# A nanobody against an enterococcal GNAT protein

The target is a GNAT family protein from Enterococcus. The site spans helices, neighbouring strands and loops, where aromatic side chains lie among charged ones.

Target sequence: MNISLRKATIDDSPLIQKWWQDGKVMAAVGFPQGLAVSIEEVQQSLHYYEEVSGEFLLIIDEKGHPIGEFAYKPIEAKGATFDIKIGELSRQRQGYGKAALEKGMQRIAAQNRFNRIEITVNSTNEPALKLYEKVGFKQSGFLKDHWVNQVGERCSTVVMVYELADADNGLNKSN

Starting nanobody: QVQLQESGGGLVQPGGSLRLSCAASGTGSRVDTMGWYRQAPGKERELVASISNGVFKIYAESVEGRFTISRDNVKNTLYLQMNSLKPEDTAMYYCRDLRRGSWGQGTQVTVSS

The predicted pose of the binder on its target:
Amino acid sequence: MNISLRKATIDDSPLIQKWWQDGKVMAAVGFPQGLAVSIEEVQQSLHYYEEVSGEFLLIIDEKGHPIGEFAYKPIEAKGATFDIKIGELSRQRQGYGKAALEKGMQRIAAQNRFNRIEITVNSTNEPALKLYEKVGFKQSGFLKDHWVNQVGERCSTVVMVYELADADNGLNKSN
Amino acid sequence: QVQLQESGGGLVQPGGSLRLSCAASGTGSRVDTMGWYRQAPGKERELVASISNGVFKIYAESVEGRFTISRDNVKNTLYLQMNSLKPEDTAMYYCRDLRRGSWGQGTQVTVSS
Repeated sequence: MNISLRKATIDDSPLIQKWWQDGKVMAAVGFPQGLAVSIEEVQQSLHYYEEVSGEFLLIIDEKGHPIGEFAYKPIEAKGATFDIKIGELSRQRQGYGKAALEKGMQRIAAQNRFNRIEITVNSTNEPALKLYEKVGFKQSGFLKDHWVNQVGERCSTVVMVYELADADNGLNKSN
Repeated sequence: QVQLQESGGGLVQPGGSLRLSCAASGTGSRVDTMGWYRQAPGKERELVASISNGVFKIYAESVEGRFTISRDNVKNTLYLQMNSLKPEDTAMYYCRDLRRGSWGQGTQVTVSS
């Protein structure tokens, strides 16, 4: 699977809006009915990633078509977090998600700014949990019933971490 | 560590409006995944609304169409615009950092005729 990542621009906003409005795309992140989001609100989200020194990237297939998104941003204590989705439903469950995940993690690591990648996954999302474990994430926490999704269901969250080289450059072993 | 301070509560008549604010402060990071919860006497805290990445909004069914959550990224401040208030909206309202699980101290909203 040969995909690439490119930075989203405001010209991509209608495509991103389409994905975020689609409940089949958004169900796994708590929005089974999709988001009622405007073009302007999508553009504000793209700008936000720039403001916080993250990146909002599109997943591009071998033919140059955008099929999904991978967006990462800094979190506290030199961590990074990301969100990933395959927005084109016809492209789901074909290995694009794993390929994009691996490329996105490499891009985060290449920043040389982060000591870990920390993500949250709905506890009922077994396919995502298995995928993250396979690529090297380890469970670091569990938050029982701590949030509520769009349709009022109580949700639990698995916290998973992938350790990166320390910001001190992992060559200093005395620490 | 993030400190959360709510304001804007008060006494209003049914049908009135209030705007709650939650200022986030402290060292270390911006708070971008936040929510409003409320607790009426004798009840558990319940989600009112949440927002992540400035645009991913969730509302409790009981407030949808009447309440609007928003966030000012420059001020690092969460808002809840509450319109068409009902006596059933009477509660202590809490701001929450959903990433860390931190709570504010709360602001009282009382809707009484």

Numbering is sequential along each chain, not by an antibody scheme. However plausible, the structures and binding effects here are only predictions.

Each round edits the best design so far, the parent, which changes only when a variant improves on it. Edited residues belong to the binder, and their contact partners to the target.

## CDR2 and its neighbours

Problem: Round 1 changes asparagine 53 to tryptophan and phenylalanine 56 to tyrosine. Asn53 hydrogen-bonds to target Lys73, while Phe56 nestles against Trp20, Met26, Phe31 and Leu35. Might this variant be expected to bind more poorly?

Solution: Yes, much poorer binding is expected. No reliable pose emerges. Added bulk at a polar position could be responsible, as could a hydroxyl in a greasy pocket.

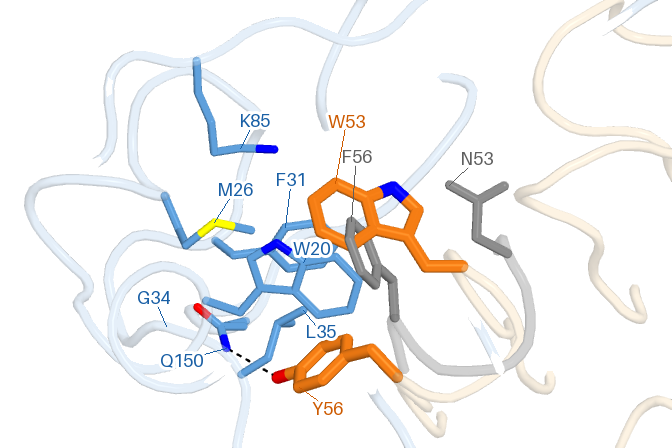
Asparagine 53 to tryptophan and phenylalanine 56 to tyrosine near target Trp20, Met26, Phe31 and Leu35, with old side chains gray, new ones orange and target residues blue. Each close-up shows one of several predicted models, with close polar atoms joined by dashes; the text counts only contacts that most of the models share.

Problem: Round 2 changes asparagine 53 to aspartate and arginine 100 to lysine. The old residues bond to target Lys73 and Glu76, respectively. Any binding penalty?

Solution: Yes, a predicted penalty. Asp53 forms a salt bridge with Lys73, and Lys100 pairs with Glu76 and Glu118. However, Asp53 also sits near target Asp83, and that repulsion may outweigh the gains, though neither edit is isolated.

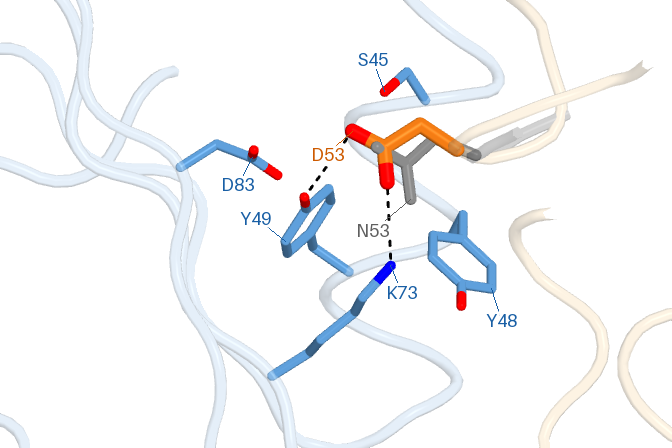
Asparagine 53 to aspartate, with target Lys73 and Asp83.

Problem: Round 3 changes asparagine 53 to tryptophan alone, replacing the partner of target Lys73. Could this weaken the interaction?

Solution: Yes, it is predicted to weaken it greatly, with no dependable pose. Tryptophan is thus damaging enough by itself, perhaps because its rigid ring fits badly among charged neighbours. Round 1 therefore cannot convict Tyr56.

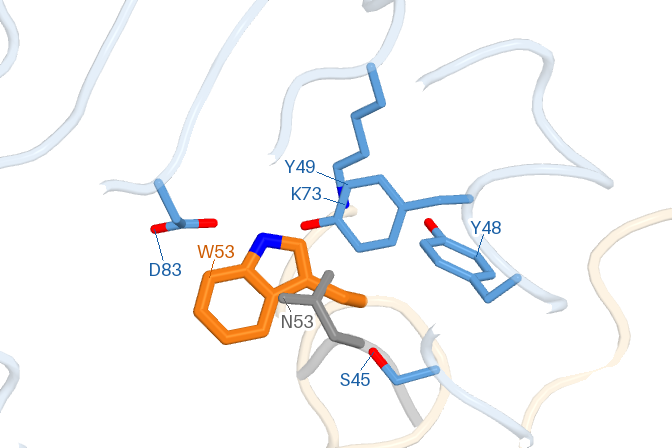
Asparagine 53 to tryptophan, with target Tyr48, Tyr49, Lys73 and Asp83.

Problem: Round 4 changes valine 55 to methionine. The valine rests against target Trp20, Glu41 and Ser45. Is the variant a poorer binder than the parent?

Solution: Yes, a poorer one in the model. Methionine keeps the same partners. Farther away, CDR3 gains contact with target His146 but loses a salt bridge to Glu118. The contacts give no clear cause, though a compact side chain may fit better here.

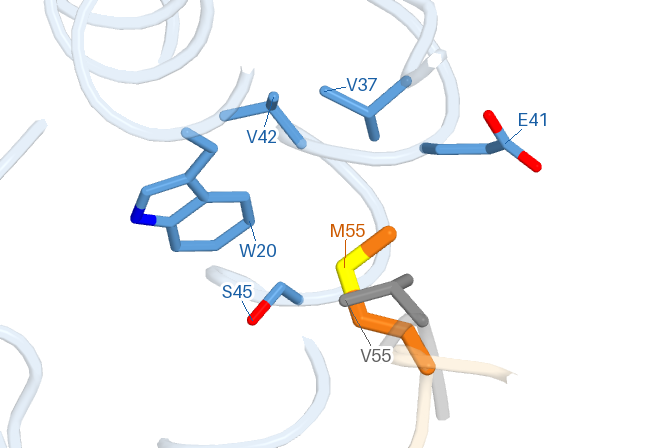
Valine 55 to methionine, with target Trp20, Glu41 and Ser45.

Problem: Round 5 changes glycine 28 to threonine and valine 55 to leucine. Gly28, in CDR1, grazes target Glu76, and Val55 meets Trp20, Glu41 and Ser45. Might we expect poorer binding?

Solution: Yes, far poorer binding is expected, and the pose is uncertain. Leucine may crowd the site, or CDR1 may need glycine's flexibility.

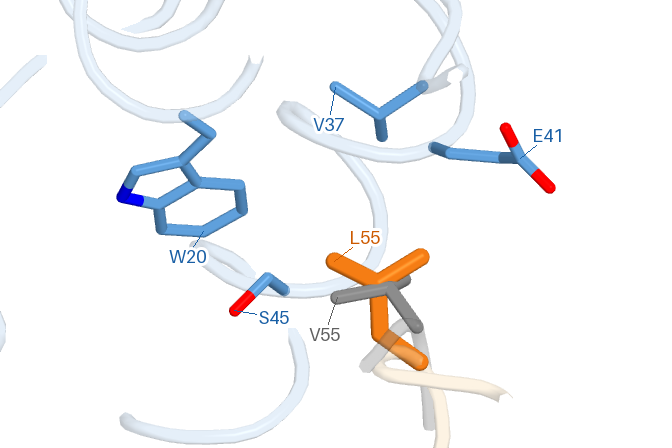
Valine 55 to leucine, with target Trp20, Val37, Glu41 and Ser45.

Problem: Round 6 changes aspartate 32 to glutamate and phenylalanine 56 to valine. Asp32 hydrogen-bonds to target Tyr48 and pairs with Lys73, while Phe56 occupies the pocket beside Trp20. Is there a binding penalty?

Solution: Yes, a large computed penalty, with no trustworthy pose. Valine probably underfills the pocket, but the longer glutamate could also misplace its charge.

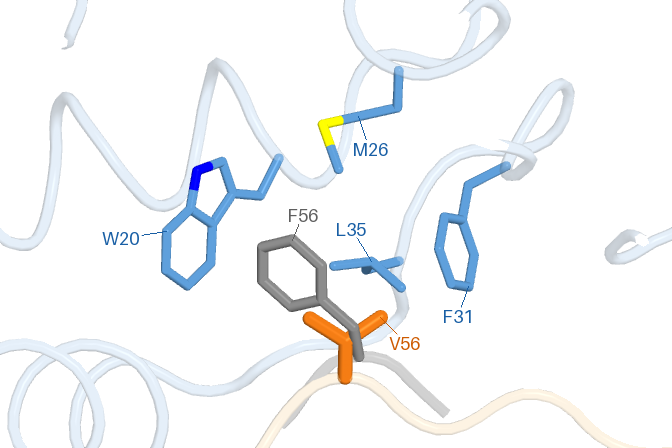
Phenylalanine 56 to valine, laid onto the parent's pose, with target Trp20, Met26, Phe31 and Leu35.

Problem: Round 7 changes phenylalanine 56 to leucine and arginine 100 to glutamine. These replace the ring in the Trp20 pocket and a charged partner of target Glu76. Could the pair weaken the interaction?

Solution: Yes, the prediction is a severe weakening, and the binder finds no settled pose. Leucine lacks a flat aromatic face and glutamine cannot form a salt bridge, so either loss might matter.

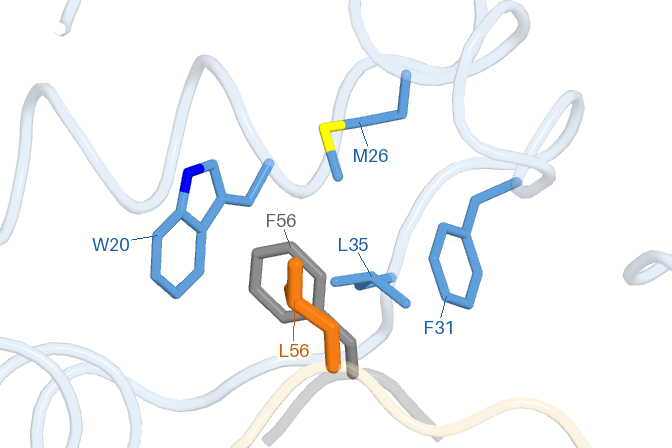
Phenylalanine 56 to leucine, with target Trp20, Met26, Phe31 and Leu35.

## The flanks of the site

Problem: Round 8 changes serine 29 to valine and arginine 99 to serine. Ser29 has no lasting contact, whereas Arg99 lies on target Ile75 and pairs with Glu76 and Glu118, close to the like-charged Arg116. Is this a poorer binder than the parent?

Solution: Yes, it is predicted to be poorer, and its placement is unresolved. Losing arginine's salt bridges is a plausible cause, although valine may contribute.

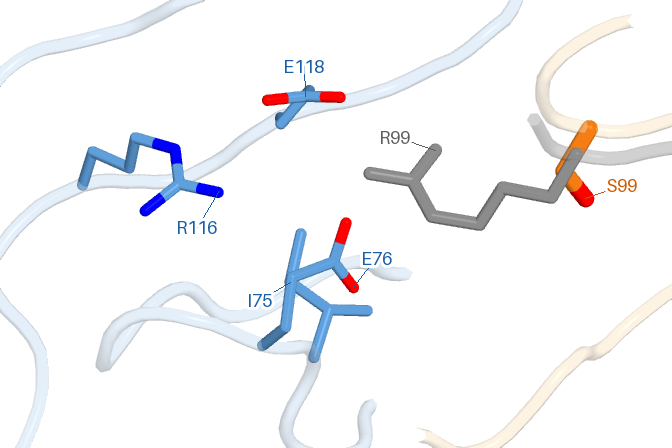
Arginine 99 to serine, with target Ile75, Glu76, Arg116 and Glu118.

Problem: Round 9 changes isoleucine 58 to histidine. Ile58 presses against target Phe31, Trp147, Asn149 and Gln150. Might the variant bind more poorly?

Solution: Yes, it is expected to bind much more poorly, with no credible pose. A flat, polar ring probably cannot replace a branched hydrocarbon against these aromatic residues.

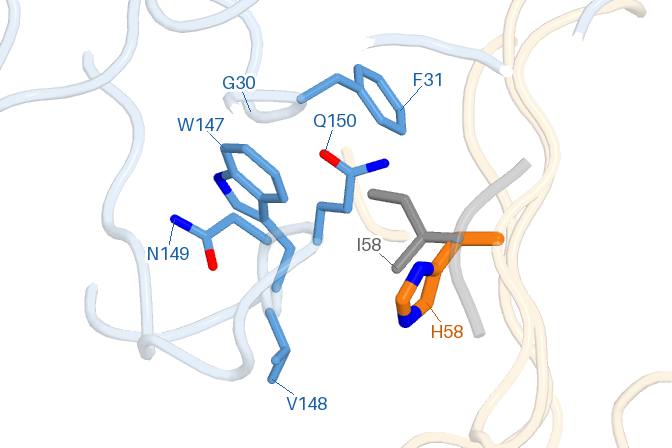
Isoleucine 58 to histidine, with target Phe31, Trp147, Asn149 and Gln150.

Problem: Round 10 changes arginine 30 to isoleucine and leucine 98 to isoleucine. Arg30 leans on target Val52, and Leu98 only brushes His146. Any penalty here?

Solution: None; the model gives a bonus, and both edits enter the parent. Ile98 makes a backbone hydrogen bond to His146, while Ile30 has no stable partner. Binder Asp32 loses its bond to Tyr48, and binder Val55 leaves Trp20. These contacts do not readily explain the gain, and neither edit can claim it alone.

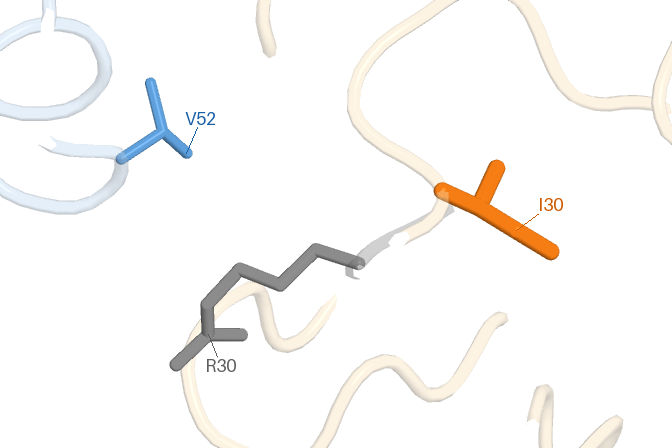
Arginine 30 to isoleucine, with target Val52.

## The CDR2 tip and surrounding loops

Problem: Round 11 changes glycine 54 to tryptophan and valine 55 to isoleucine. Gly54 has no consistent contact, and Val55 now touches target Glu41 and Ser45. Could this weaken the interaction?

Solution: Yes, it likely does, according to the model. Trp54 reaches Gln44, and Ile55 trades Ser45 for Trp20. The combined bulk may seat the loop less well despite these new contacts.

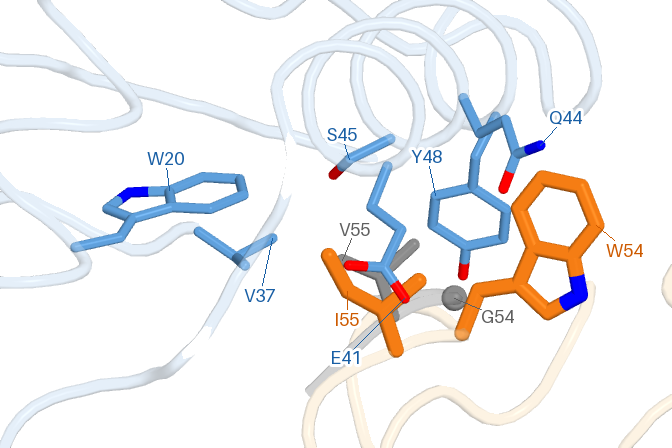
Glycine 54 to tryptophan and valine 55 to isoleucine, with target Trp20, Glu41, Gln44 and Ser45.

Problem: Round 12 changes asparagine 53 to arginine. In this parent, Asn53 hydrogen-bonds to target Tyr49 and Lys73, and to Ser45 through a backbone bond. Is the variant a poorer binder?

Solution: No, it is predicted to be about equivalent, so the parent stays. Arg53 keeps the Ser45 bond and forms a salt bridge with Asp83. Losing the other hydrogen bonds and approaching target Lys85 may cancel that benefit.

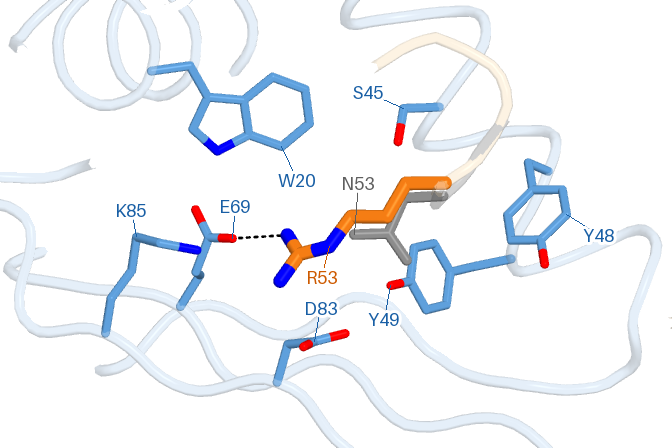
Asparagine 53 to arginine, with target Ser45, Tyr49, Asp83 and Lys85.

Problem: Round 13 changes serine 29 to arginine and arginine 96 to threonine. Ser29 skims target Glu76, while Arg96 lies against His146 and hydrogen-bonds to its backbone. Might binding be poorer?

Solution: No; modelled binding is similar, and neither edit is kept. Arg29 meets Pro74 and Ile75 and pairs with Glu76, while Thr96 lets go of the target. A gain in one loop may offset a loss in the other.

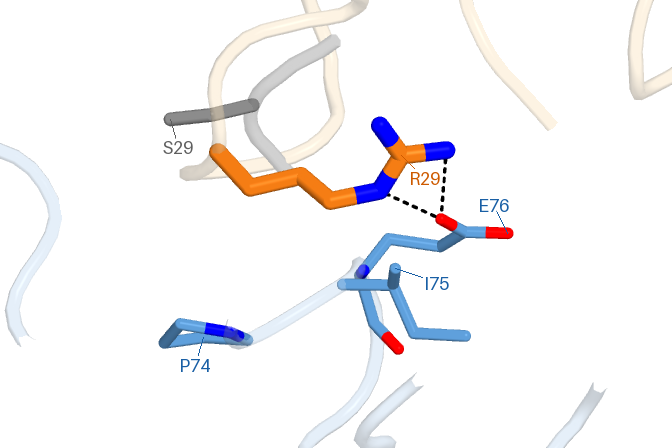
Serine 29 to arginine, with target Pro74, Ile75 and Glu76.

Problem: Round 14 changes serine 52 to arginine and asparagine 53 to arginine. Ser52 has no regular partner, and Asn53 bonds to target Ser45, Tyr49 and Lys73. Any binding penalty from the pair?

Solution: None; it is a predicted bonus, and both edits are carried forward. Arg52 pairs with Asp83, while Arg53 pairs with Glu69 and bonds to Ser45 and Tyr49. Binder Asp32 also regains Tyr48. Since Arg53 alone makes little difference, the gain appears to need Arg52, perhaps because together they serve both acids.

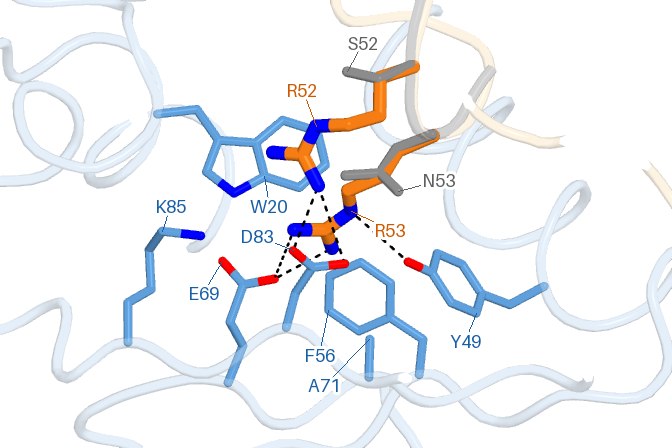
Serine 52 to arginine and asparagine 53 to arginine, with target Tyr49, Glu69, Asp83 and Lys85.

Problem: Round 15 changes glycine 54 to alanine. The glycine makes only glancing contact with target Tyr48. Could this weaken the interaction?

Solution: Unlikely; it is predicted to strengthen it, and Ala54 joins the parent. The methyl group settles against Tyr48, probably filling a small gap without tryptophan's bulk. It may also steady the loop.

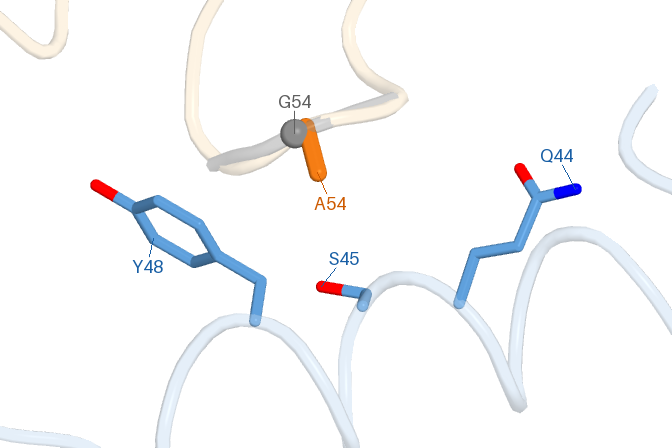
Glycine 54 to alanine, with target Gln44, Ser45 and Tyr48.

Problem: Round 16 changes arginine 53 to phenylalanine. Arg53 bonds to target Ser45 and Tyr49 and now pairs with both Glu69 and Asp83, near Lys85. Is this a poorer binder than the parent?

Solution: Yes, a far poorer one by prediction. Phe53 touches Tyr48, Tyr49, Lys73 and Asp83 but makes none of arginine's polar bonds. Binder Asp32 also loses Tyr48, and framework Leu47 loses Val148. As with tryptophan, a ring seems ill suited to these charged surroundings.

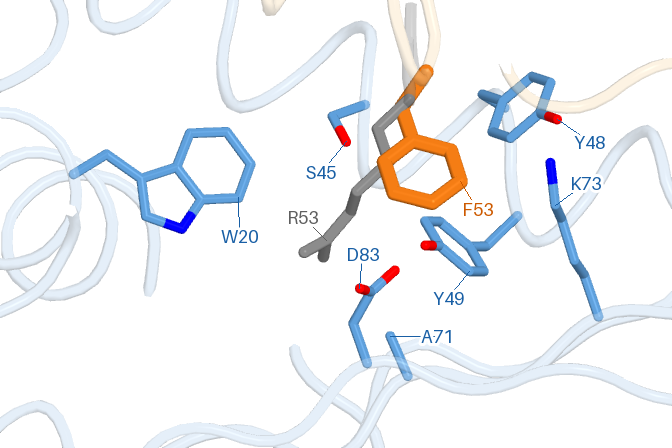
Arginine 53 to phenylalanine, with target Tyr48, Tyr49, Lys73 and Asp83.

## The whole interface

The best design comes from round 15 and carries Ile30, Arg52, Arg53, Ala54 and Ile98. It is predicted to bind far better than the start, with a confidently modelled interface in which Ile30 now rests on target Tyr48 and Val52.

Final nanobody: QVQLQESGGGLVQPGGSLRLSCAASGTGSIVDTMGWYRQAPGKERELVASIRRAVFKIYAESVEGRFTISRDNVKNTLYLQMNSLKPEDTAMYYCRDIRRGSWGQGTQVTVSS

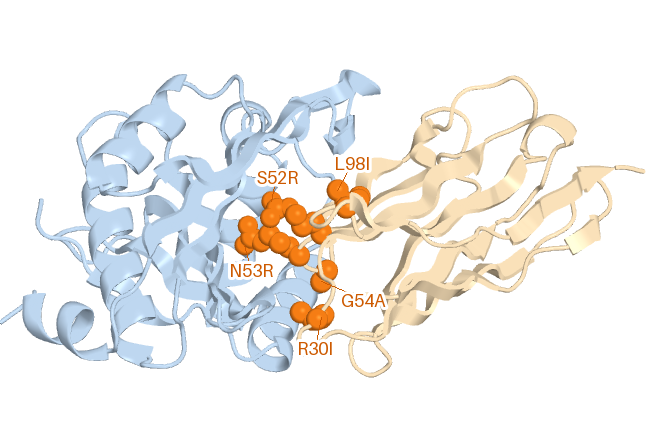
The final complex, with the target pale blue, the binder pale orange and side chains that differ from the start as orange spheres.

The predictions favor a CDR2 that combines positive charge with closely fitted hydrophobic groups. That means arginines at binder positions 52 and 53 for target Asp83 and Glu69, a small alanine at 54 against Tyr48, and a compact valine at 55. They favor keeping Ile58 against target Phe31, and Phe56 in the Trp20 pocket, although Phe56 is never edited alone.

Around this core, the best model has binder Asp32 holding target Tyr48 and Lys73, Arg96 and Ile98 bonding to His146, and Arg99 and Arg100 meeting the acidic patch around Glu76. Evidence for these comes only from paired edits.

The predictions disfavor aromatic rings at binder position 53, methionine at 55 and histidine at 58. Less certainly, they also disfavor an acid at 53, a bulky residue at 54, other enlargements at 55, and removing the positive charges at 99 and 100.